The target is the anti-sigma factor antagonist from Mycobacterium.

Target sequence: MSGKTHSEFACAAFGTDAATPPQPWESPTVRFTARWESSAAVVSAHGEIDASNANQLAEYVQRCTAHSGPVILDLRGVEFFGTSGFSALHTINVRCAGGGVQWSVVPSKAVSRLLRICDPDNTLPIAESVAAVRGEDRERAPLLQLVSQSR

Starting minibinder sequence: MDEIDEAIEYRKEAVRLFEEGRFGELKRRFRELNSYVQDEVPEALLKLNPIFEFFSAKSAESLAERRDEVRGRLNELLAIILEVREERRRRRAA

Here is the predicted structure of the unmutated complex.
């Protein structure tokens, strides 16, 4: 009378634990996808991020933070990024800080341009590439700042 | 040439495209204006962004079905550009 335990059933019921990424989220103008990699959850977006979908981006990333390690938000495929998108990144940042989740964002040109205006103090964790975040083992930010300045 | 004058020229072209029913090109023009504002008139971005997102979020076909709303956004765009021009003039006079 039993092929399943409560813990196995509970994990399957959530669908967003470390075993399975969320299903893709799509609209006419944007697509969000996720995959689990050995050192991080990678969330990718392609298309346009605006008021019609920015809340869904934040919620999609939230589903990826449950029981997983660091999150990489790969926005290199984003061709338009409005201030609603920045608000979504801020929401993600607050949620990750509150949950103790490390995360970073890899911007496209459009994202970088908007962040130059909306995040002038560089409060968001910007990464140069997905590979740089996954492959880097050293704590670079403070040291790189000092080396750049001393020259 | 004044960056505000250039933004006004972007708007004039947008009005022409709207009047000619060229809504795909209108969307592209607004994406170009968004980039221009971010680079040259960044103080206008927060006021203009809802207009840019309106044109981003809707298809050309959807815009064609909302002519009155599009016209209102074009009028709002001009009003904001002129407000920003006045703000710049006041800062220079101070």
């Amino acid at each position: 009378m039993s092929g399943k335990t409560h813990s196995e059933f509970a994990c399957a019921a959530f669908g967003t634990d470390a075993a399975t990424p969320p299903q893709p989220w799509e609209s006419p103008t944007v697509r969000f996808t996720a995959r689990w990699e050995s050192s991080a959850a990678v969330v990718s977006a392609h298309g346009e991020i605006d008021a019609s979908n920015a809340n869904q981006l934040a919620e999609y990333v939230q589903r990826c933070t449950a029981h997983s390690g660091p999150v990489i938000l790969d926005l290199r495929g984003v061709e338009f990024f409005g201030t609603s998108g920045f608000s979504a990144l801020h929401t993600i940042n607050v949620r990750c800080a509150g949950g103790g989740v490390q995360w970073s964002v890899v911007p496209s040109k459009a994202v970088s341009r908007l962040l130059r205006i909306c995040d002038p103090d560089n409060t968001l964790p910007i990464a140069e590439s997905v590979a740089a975040v996954r492959g880097e083992d050293r704590e670079r930010a403070p040291l790189l700042q000092l080396v750049s300045q001393s020259r | 040439m004044d960056e505000i004058d250039e933004a006004i020229e972007y708007r004039k072209e947008a009005v022409r495209l709207f009047e000619e029913g060229r809504f795909g090109e209108l969307k592209r023009r607004f994406r170009e204006l968004n980039s221009y504002v971010q680079d040259e008139v960044p103080e206008a971005l927060l006021k203009l962004n809802p207009i840019f997102e309106f044109f981003s979020a809707k298809s050309a076909e959807s815009l064609a079905e909302r002519r009155d709303e599009v016209r209102g956004r074009l009028n709002e765009l001009l009003a904001i550009i002129l407000e920003v021009r006045e703000e710049r003039r006041r800062r220079r006079a101070a």

All structures here are computer models, and all binding effects are predicted from those models rather than measured.

## Round 1: Ser56

Checked in silico, leucine in place of binder Ser56 looks like a major downgrade. The serine, on helix 3, hydrogen-bonds to target Asp50 and rests against target Phe80. With leucine, the model cannot place the binder reliably. A bulky hydrocarbon beside a carboxylate is probably a poor trade for a small hydroxyl, and the starting design remains the parent sequence.

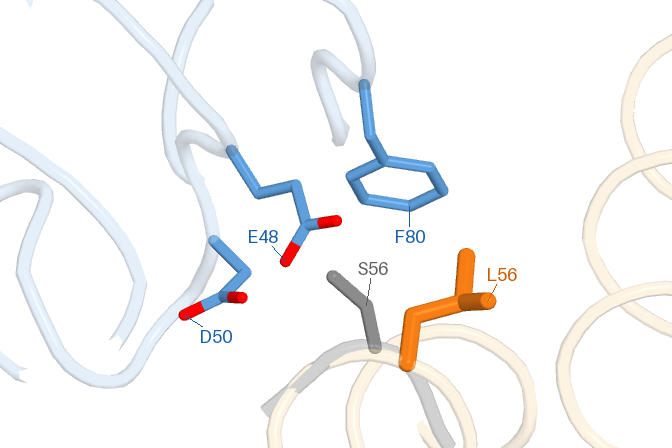
Leucine (orange) in place of binder Ser56 (gray), overlaid on the parent's pose, with target Glu48, Asp50 and Phe80 in blue. These views use one predicted model apiece and draw its polar contacts as dashes; only those that persist from model to model count as bonds in the text.

## Round 2: Arg31

My guess from the model is that serine in place of binder Arg31 weakens binding severely. The arginine reaches from helix 2 to form a salt bridge with target Glu48, whereas the variant has no dependable docking position. Serine presumably lacks both the length and the charge for that job, so arginine stays.

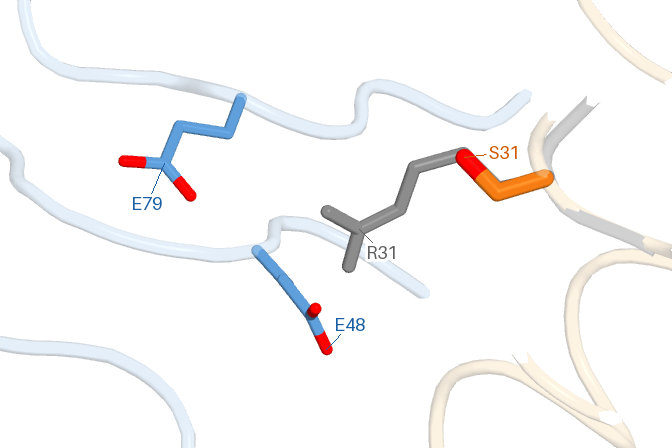
Serine in place of binder Arg31, with target Glu48 and Glu79.

## Round 3: Gln38

By the model's reckoning, tyrosine in place of binder Gln38 makes a weaker binder than the parent sequence. Glutamine, on helix 2, lies against target Ile117, while tyrosine leans on target Arg113 instead. The rigid ring may fit this target helix less well than a flexible amide does. I keep glutamine.

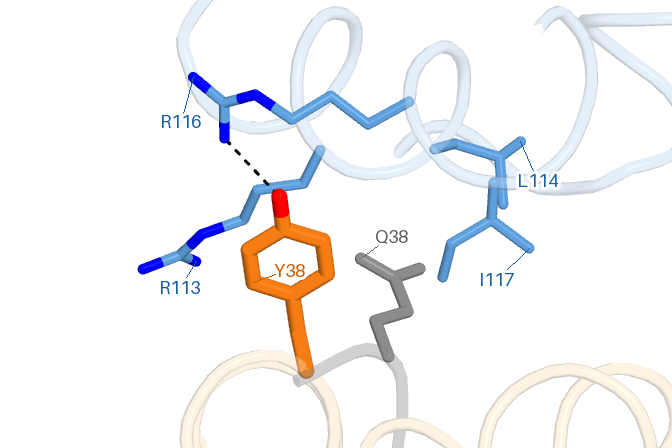
Tyrosine in place of binder Gln38, with target Arg113, Leu114, Arg116 and Ile117.

## Round 4: Pro42 and Leu46

Against the parent sequence, phenylalanine in place of Pro42 plus asparagine in place of Leu46 is predicted to give a far poorer binder. On binder helix 3, the proline meets target Ile117 and the leucine only grazes target Thr83. The variant yields no trustworthy complex and is dropped, with no way to divide the blame between the replacements.

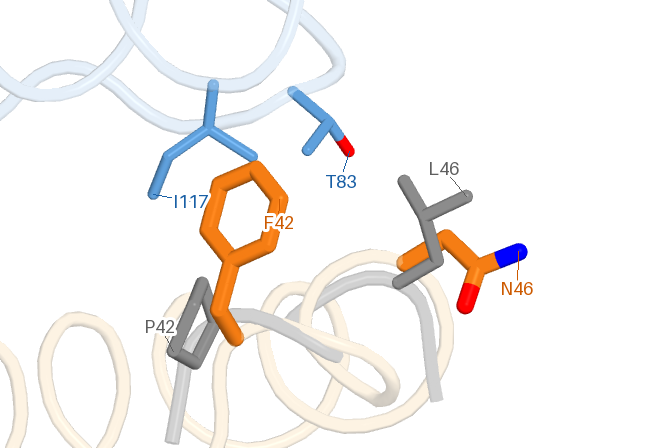
Phenylalanine and asparagine in place of binder Pro42 and Leu46, overlaid on the parent's pose, with target Thr83 and Ile117.

## Round 5: Ser56

Grafting tyrosine onto the parent sequence in place of Ser56 greatly loosens its predicted grip. Serine contacts target Asp50 and Phe80, but the variant's placement is too uncertain to assign contacts. Tyrosine also has a hydroxyl, though its ring probably carries it too far out to reproduce the bond to target Asp50. Serine stays.

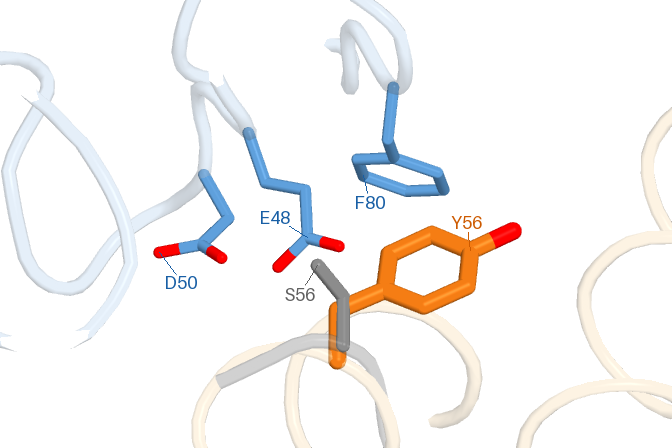
Tyrosine in place of binder Ser56, overlaid on the parent's pose, with target Glu48, Asp50 and Phe80.

## Round 6: Phe52

Checked in silico, valine in place of binder Phe52 looks like a steep downgrade. Either side chain reaches target Phe80 from helix 3, but valine offers less surface and is less suited to a helix.

Elsewhere, binder Asn49 loses a hydrogen bond to target Thr83, and binder Glu53 loses one to the backbone of target Ser84. Binder Gln38 gains contacts with target Ala110 and Arg113, and binder Asp39 a salt bridge with target Lys109, but these apparently do not compensate. Phenylalanine stays.

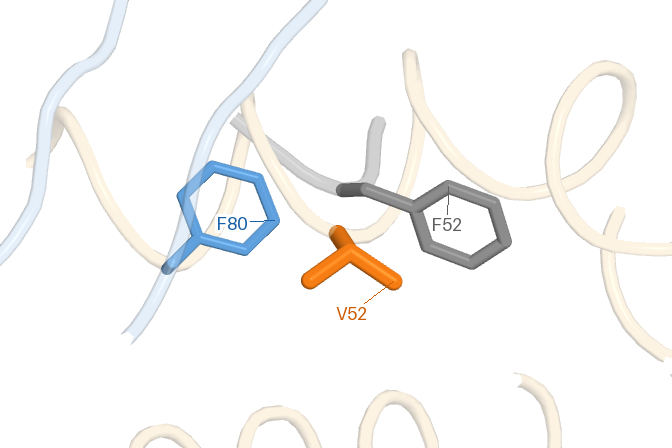
Valine in place of binder Phe52, with target Phe80.

## Round 7: Ser56

My expectation from the model is that asparagine in place of binder Ser56 weakens binding. It preserves the hydrogen bond to target Asp50 and the contact with target Phe80, and adds a hydrogen bond to target Glu48. The contacts do not explain the decline, though this spot may simply prefer a smaller residue. The parent sequence stands.

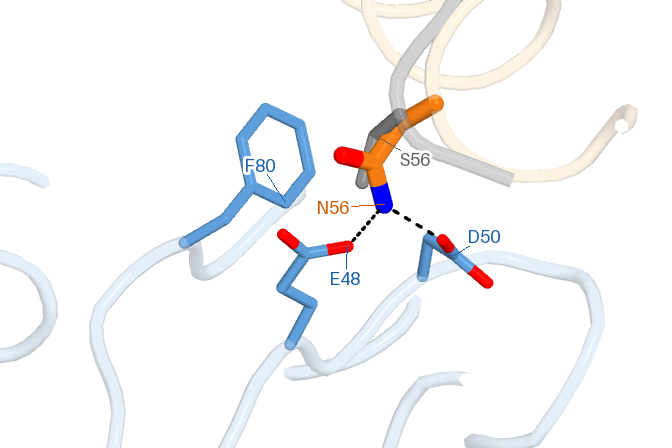
Asparagine in place of binder Ser56, with target Glu48, Asp50 and Phe80.

## Round 8: Gln38

By the model's reckoning, arginine in place of binder Gln38 makes a much weaker binder than the parent sequence. Where glutamine sits against target Ile117, the variant has no reliable bound arrangement. Repulsion from nearby target Arg113 and Arg116 is a plausible cause. I discard the replacement.

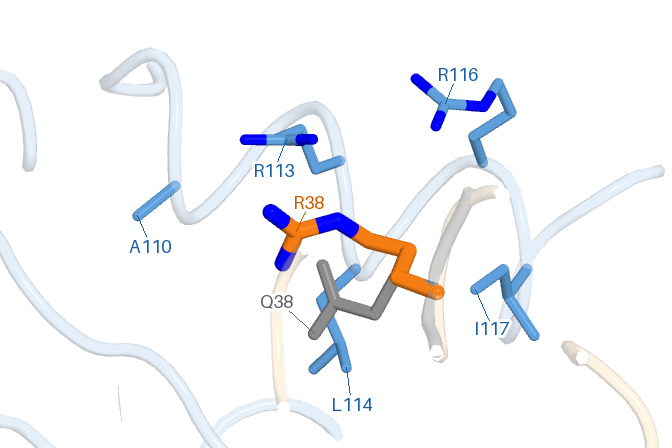
Arginine in place of binder Gln38, overlaid on the parent's pose, with target Ala110, Arg113, Leu114, Arg116 and Ile117.

## Round 9: Ser56

Against the parent sequence, methionine in place of Ser56 is predicted to leave the binder far poorer. Methionine touches target Glu48, Asp50 and Phe80 but gives up the hydrogen bond to the aspartate. Four larger residues have now fared worse here, with polar asparagine costing least, which suggests that both size and hydrogen bonding matter. Serine is retained.

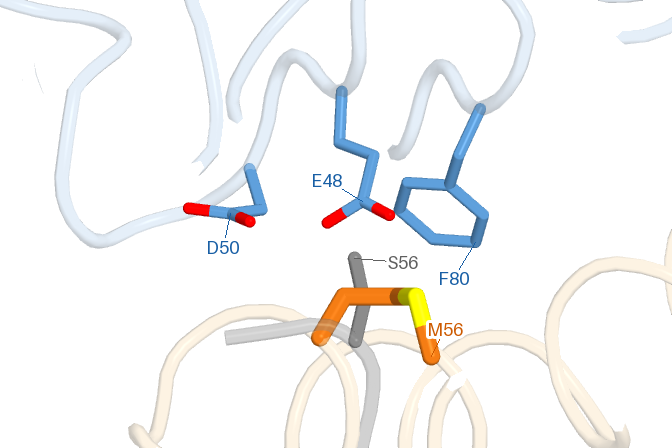
Methionine in place of binder Ser56, with target Glu48, Asp50 and Phe80.

## Round 10: Ser35

Grafting threonine onto the parent sequence in place of Ser35 improves its predicted grip. The serine, on helix 2, hardly reaches target Arg113, while threonine settles against it. The extra methyl group probably supplies some surface for the long arginine side chain to lie on. Thr35 joins the parent sequence.

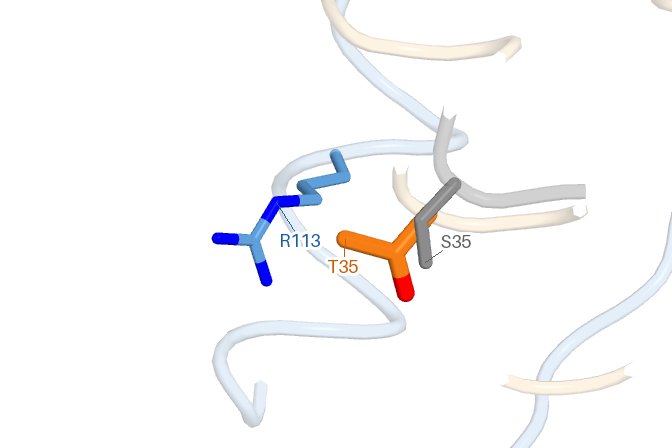
Threonine in place of binder Ser35, with target Arg113.

## Round 11: Asn49

Checked in silico, serine in place of binder Asn49 looks like an upgrade. This helix 3 position still touches and hydrogen-bonds to target Thr83, although the bond to that residue's backbone goes.

Binder Gln38 gains a hydrogen bond to the backbone of target Phe81 and a contact with target Leu114. Binder Arg31 now meets target Phe80 but loses a salt bridge with target Glu79. Binder Thr35 and Phe52 also lose their respective contacts with target Arg113 and Phe80. The shorter side chain may let the interface settle more favorably overall. Ser49 is carried forward.

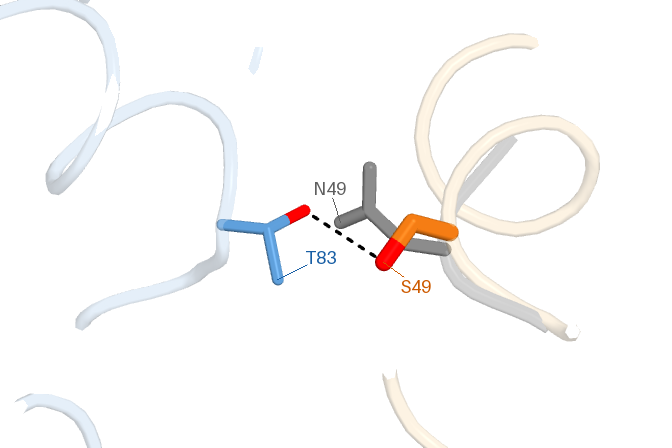
Serine in place of binder Asn49, with the earlier binder overlaid on the new pose beside target Thr83.

## Round 12: Leu77

My guess from the model is that alanine in place of binder Leu77 weakens binding sharply. Neither residue, on helix 5, makes lasting contact with the target. Yet binder Gln38 comes away from target Ile117, and binder Ser56 loses a hydrogen bond to the backbone of target Ala51. Leucine may support the fold that positions those residues, and it stays.

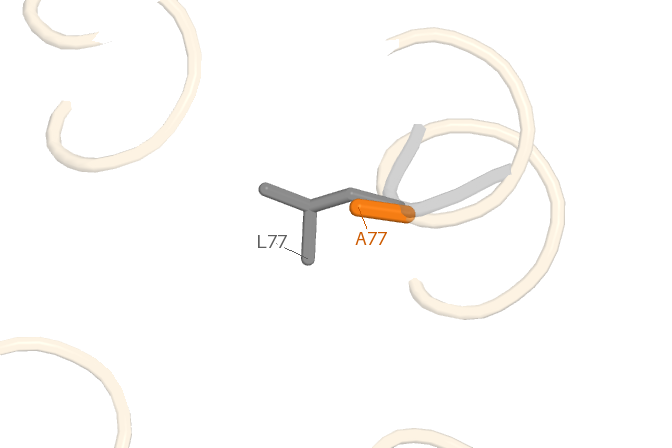
Alanine in place of binder Leu77, with no target residue near enough to show.

## Round 13: Gln38

By the model's reckoning, glycine in place of binder Gln38 makes a far weaker binder than the parent sequence. Glutamine bonds to the backbone of target Phe81 and nestles among target Arg113, Leu114 and Ile117, while glycine merely brushes the arginine.

The binder shifts: its Arg31 trades target Phe80 for Glu79, its Pro42 and Leu45 leave target Ile117 and Thr83, and its Leu46 and Phe52 pick up target Ile117 and Phe80, respectively. Glycine likely removes an anchor and may also destabilize helix 2. Glutamine stays.

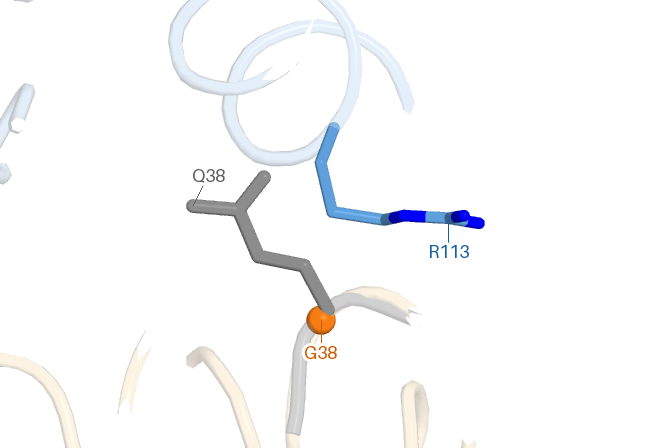
Glycine in place of binder Gln38, with the earlier binder overlaid on the new pose beside target Arg113.

## Round 14: Glu53

Against the parent sequence, isoleucine in place of Glu53 is predicted to give a much poorer binder. The glutamate, on helix 3, lies against target Ala51 and hydrogen-bonds to target Ser84. No convincing complex emerges with isoleucine, probably because its side chain cannot accept hydrogen bonds at this polar patch. I keep glutamate.

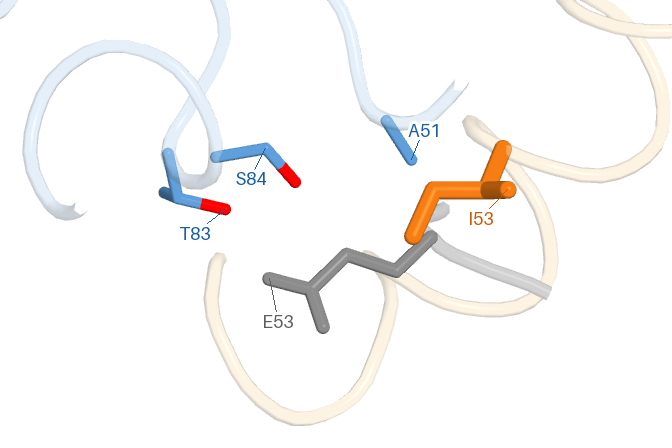
Isoleucine in place of binder Glu53, with target Ala51, Thr83 and Ser84.

## Round 15: Pro42

Grafting leucine onto the parent sequence in place of Pro42 badly loosens its modelled grip. Proline contacts target Ile117, while the variant cannot be docked with any certainty. As in round 4, a larger hydrophobic residue is no substitute, perhaps because proline's compact ring both fits the surface and shapes the local backbone. Proline stays.

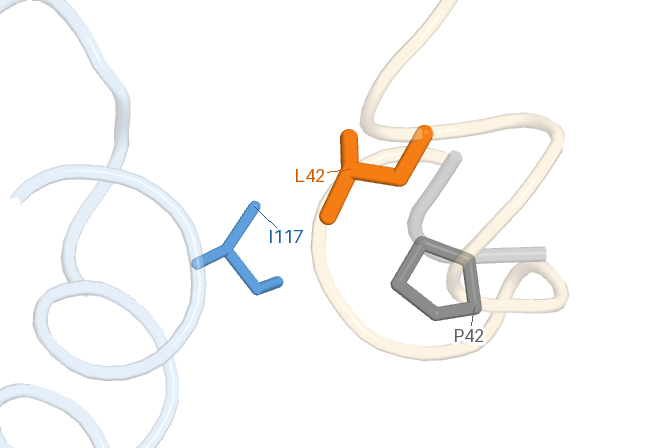
Leucine in place of binder Pro42, overlaid on the parent's pose, with target Ile117.

## Round 16: Asp39 and Lys58

Checked in silico, glutamate in place of binder Asp39 together with leucine in place of binder Lys58 looks like an upgrade. On helix 2, glutamate keeps aspartate's packing and salt bridge with target Arg113, and neighboring binder Gln38 gains a hydrogen bond to that arginine. Position 58, in a loop, has no persistent target contact before or after. The longer acid may hold the arginine in a better position, but neither replacement is tested alone, so neither can take the credit. Both are kept.

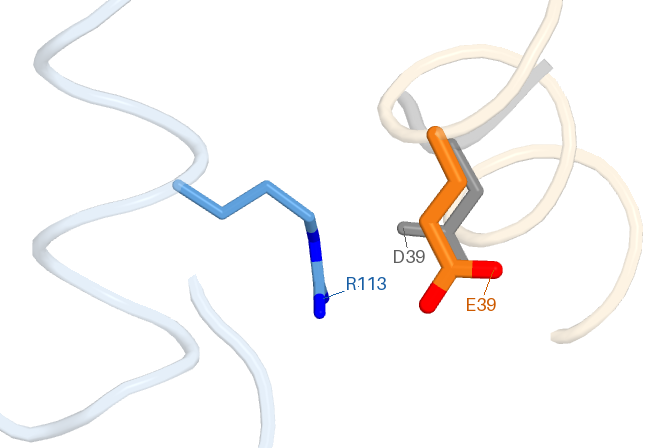
Glutamate in place of binder Asp39, with target Arg113.

## What the target wants

The best design comes from round 16 and carries Thr35, Glu39, Ser49 and Leu58. It is predicted to bind far better than the starting design, and its interface is modelled with confidence.

Final sequence: MDEIDEAIEYRKEAVRLFEEGRFGELKRRFRELNTYVQEEVPEALLKLSPIFEFFSALSAESLAERRDEVRGRLNELLAIILEVREERRRRRAA

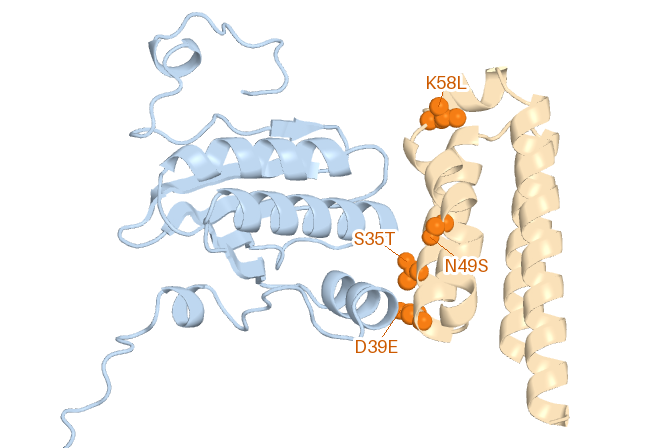
The final complex, with the target pale blue, the binder pale orange and side chains that differ from the start as orange spheres.

Along the target helix bearing Arg113, Leu114 and Ile117, the predictions favor an acid at binder position 39 and glutamine at 38, which combines packing with hydrogen bonds to target Arg113 and the Phe81 backbone. Binder Pro42 and Leu45 give target Ile117 nonpolar cover.

Around target Thr83 and Ser84, they favor hydrogen-bonding partners: a small serine at binder position 49 and glutamate at 53. At the target's acidic loop, they favor arginine at binder position 31 to pair with Glu48, and serine at 56 beside Asp50. Binder Arg31 and Asn34 cover target Phe80, and binder Ala57 meets target Ala51.

The predictions argue against larger side chains at binder position 56, against tyrosine, arginine or glycine at 38, against bulky replacements for Pro42, and against giving up the charged residues at 31 and 53. They also favor keeping binder Phe52 and Leu77 large. Neither is a steady contact in the final interface, yet shrinking either comes with lost contacts elsewhere and a large predicted drop in binding.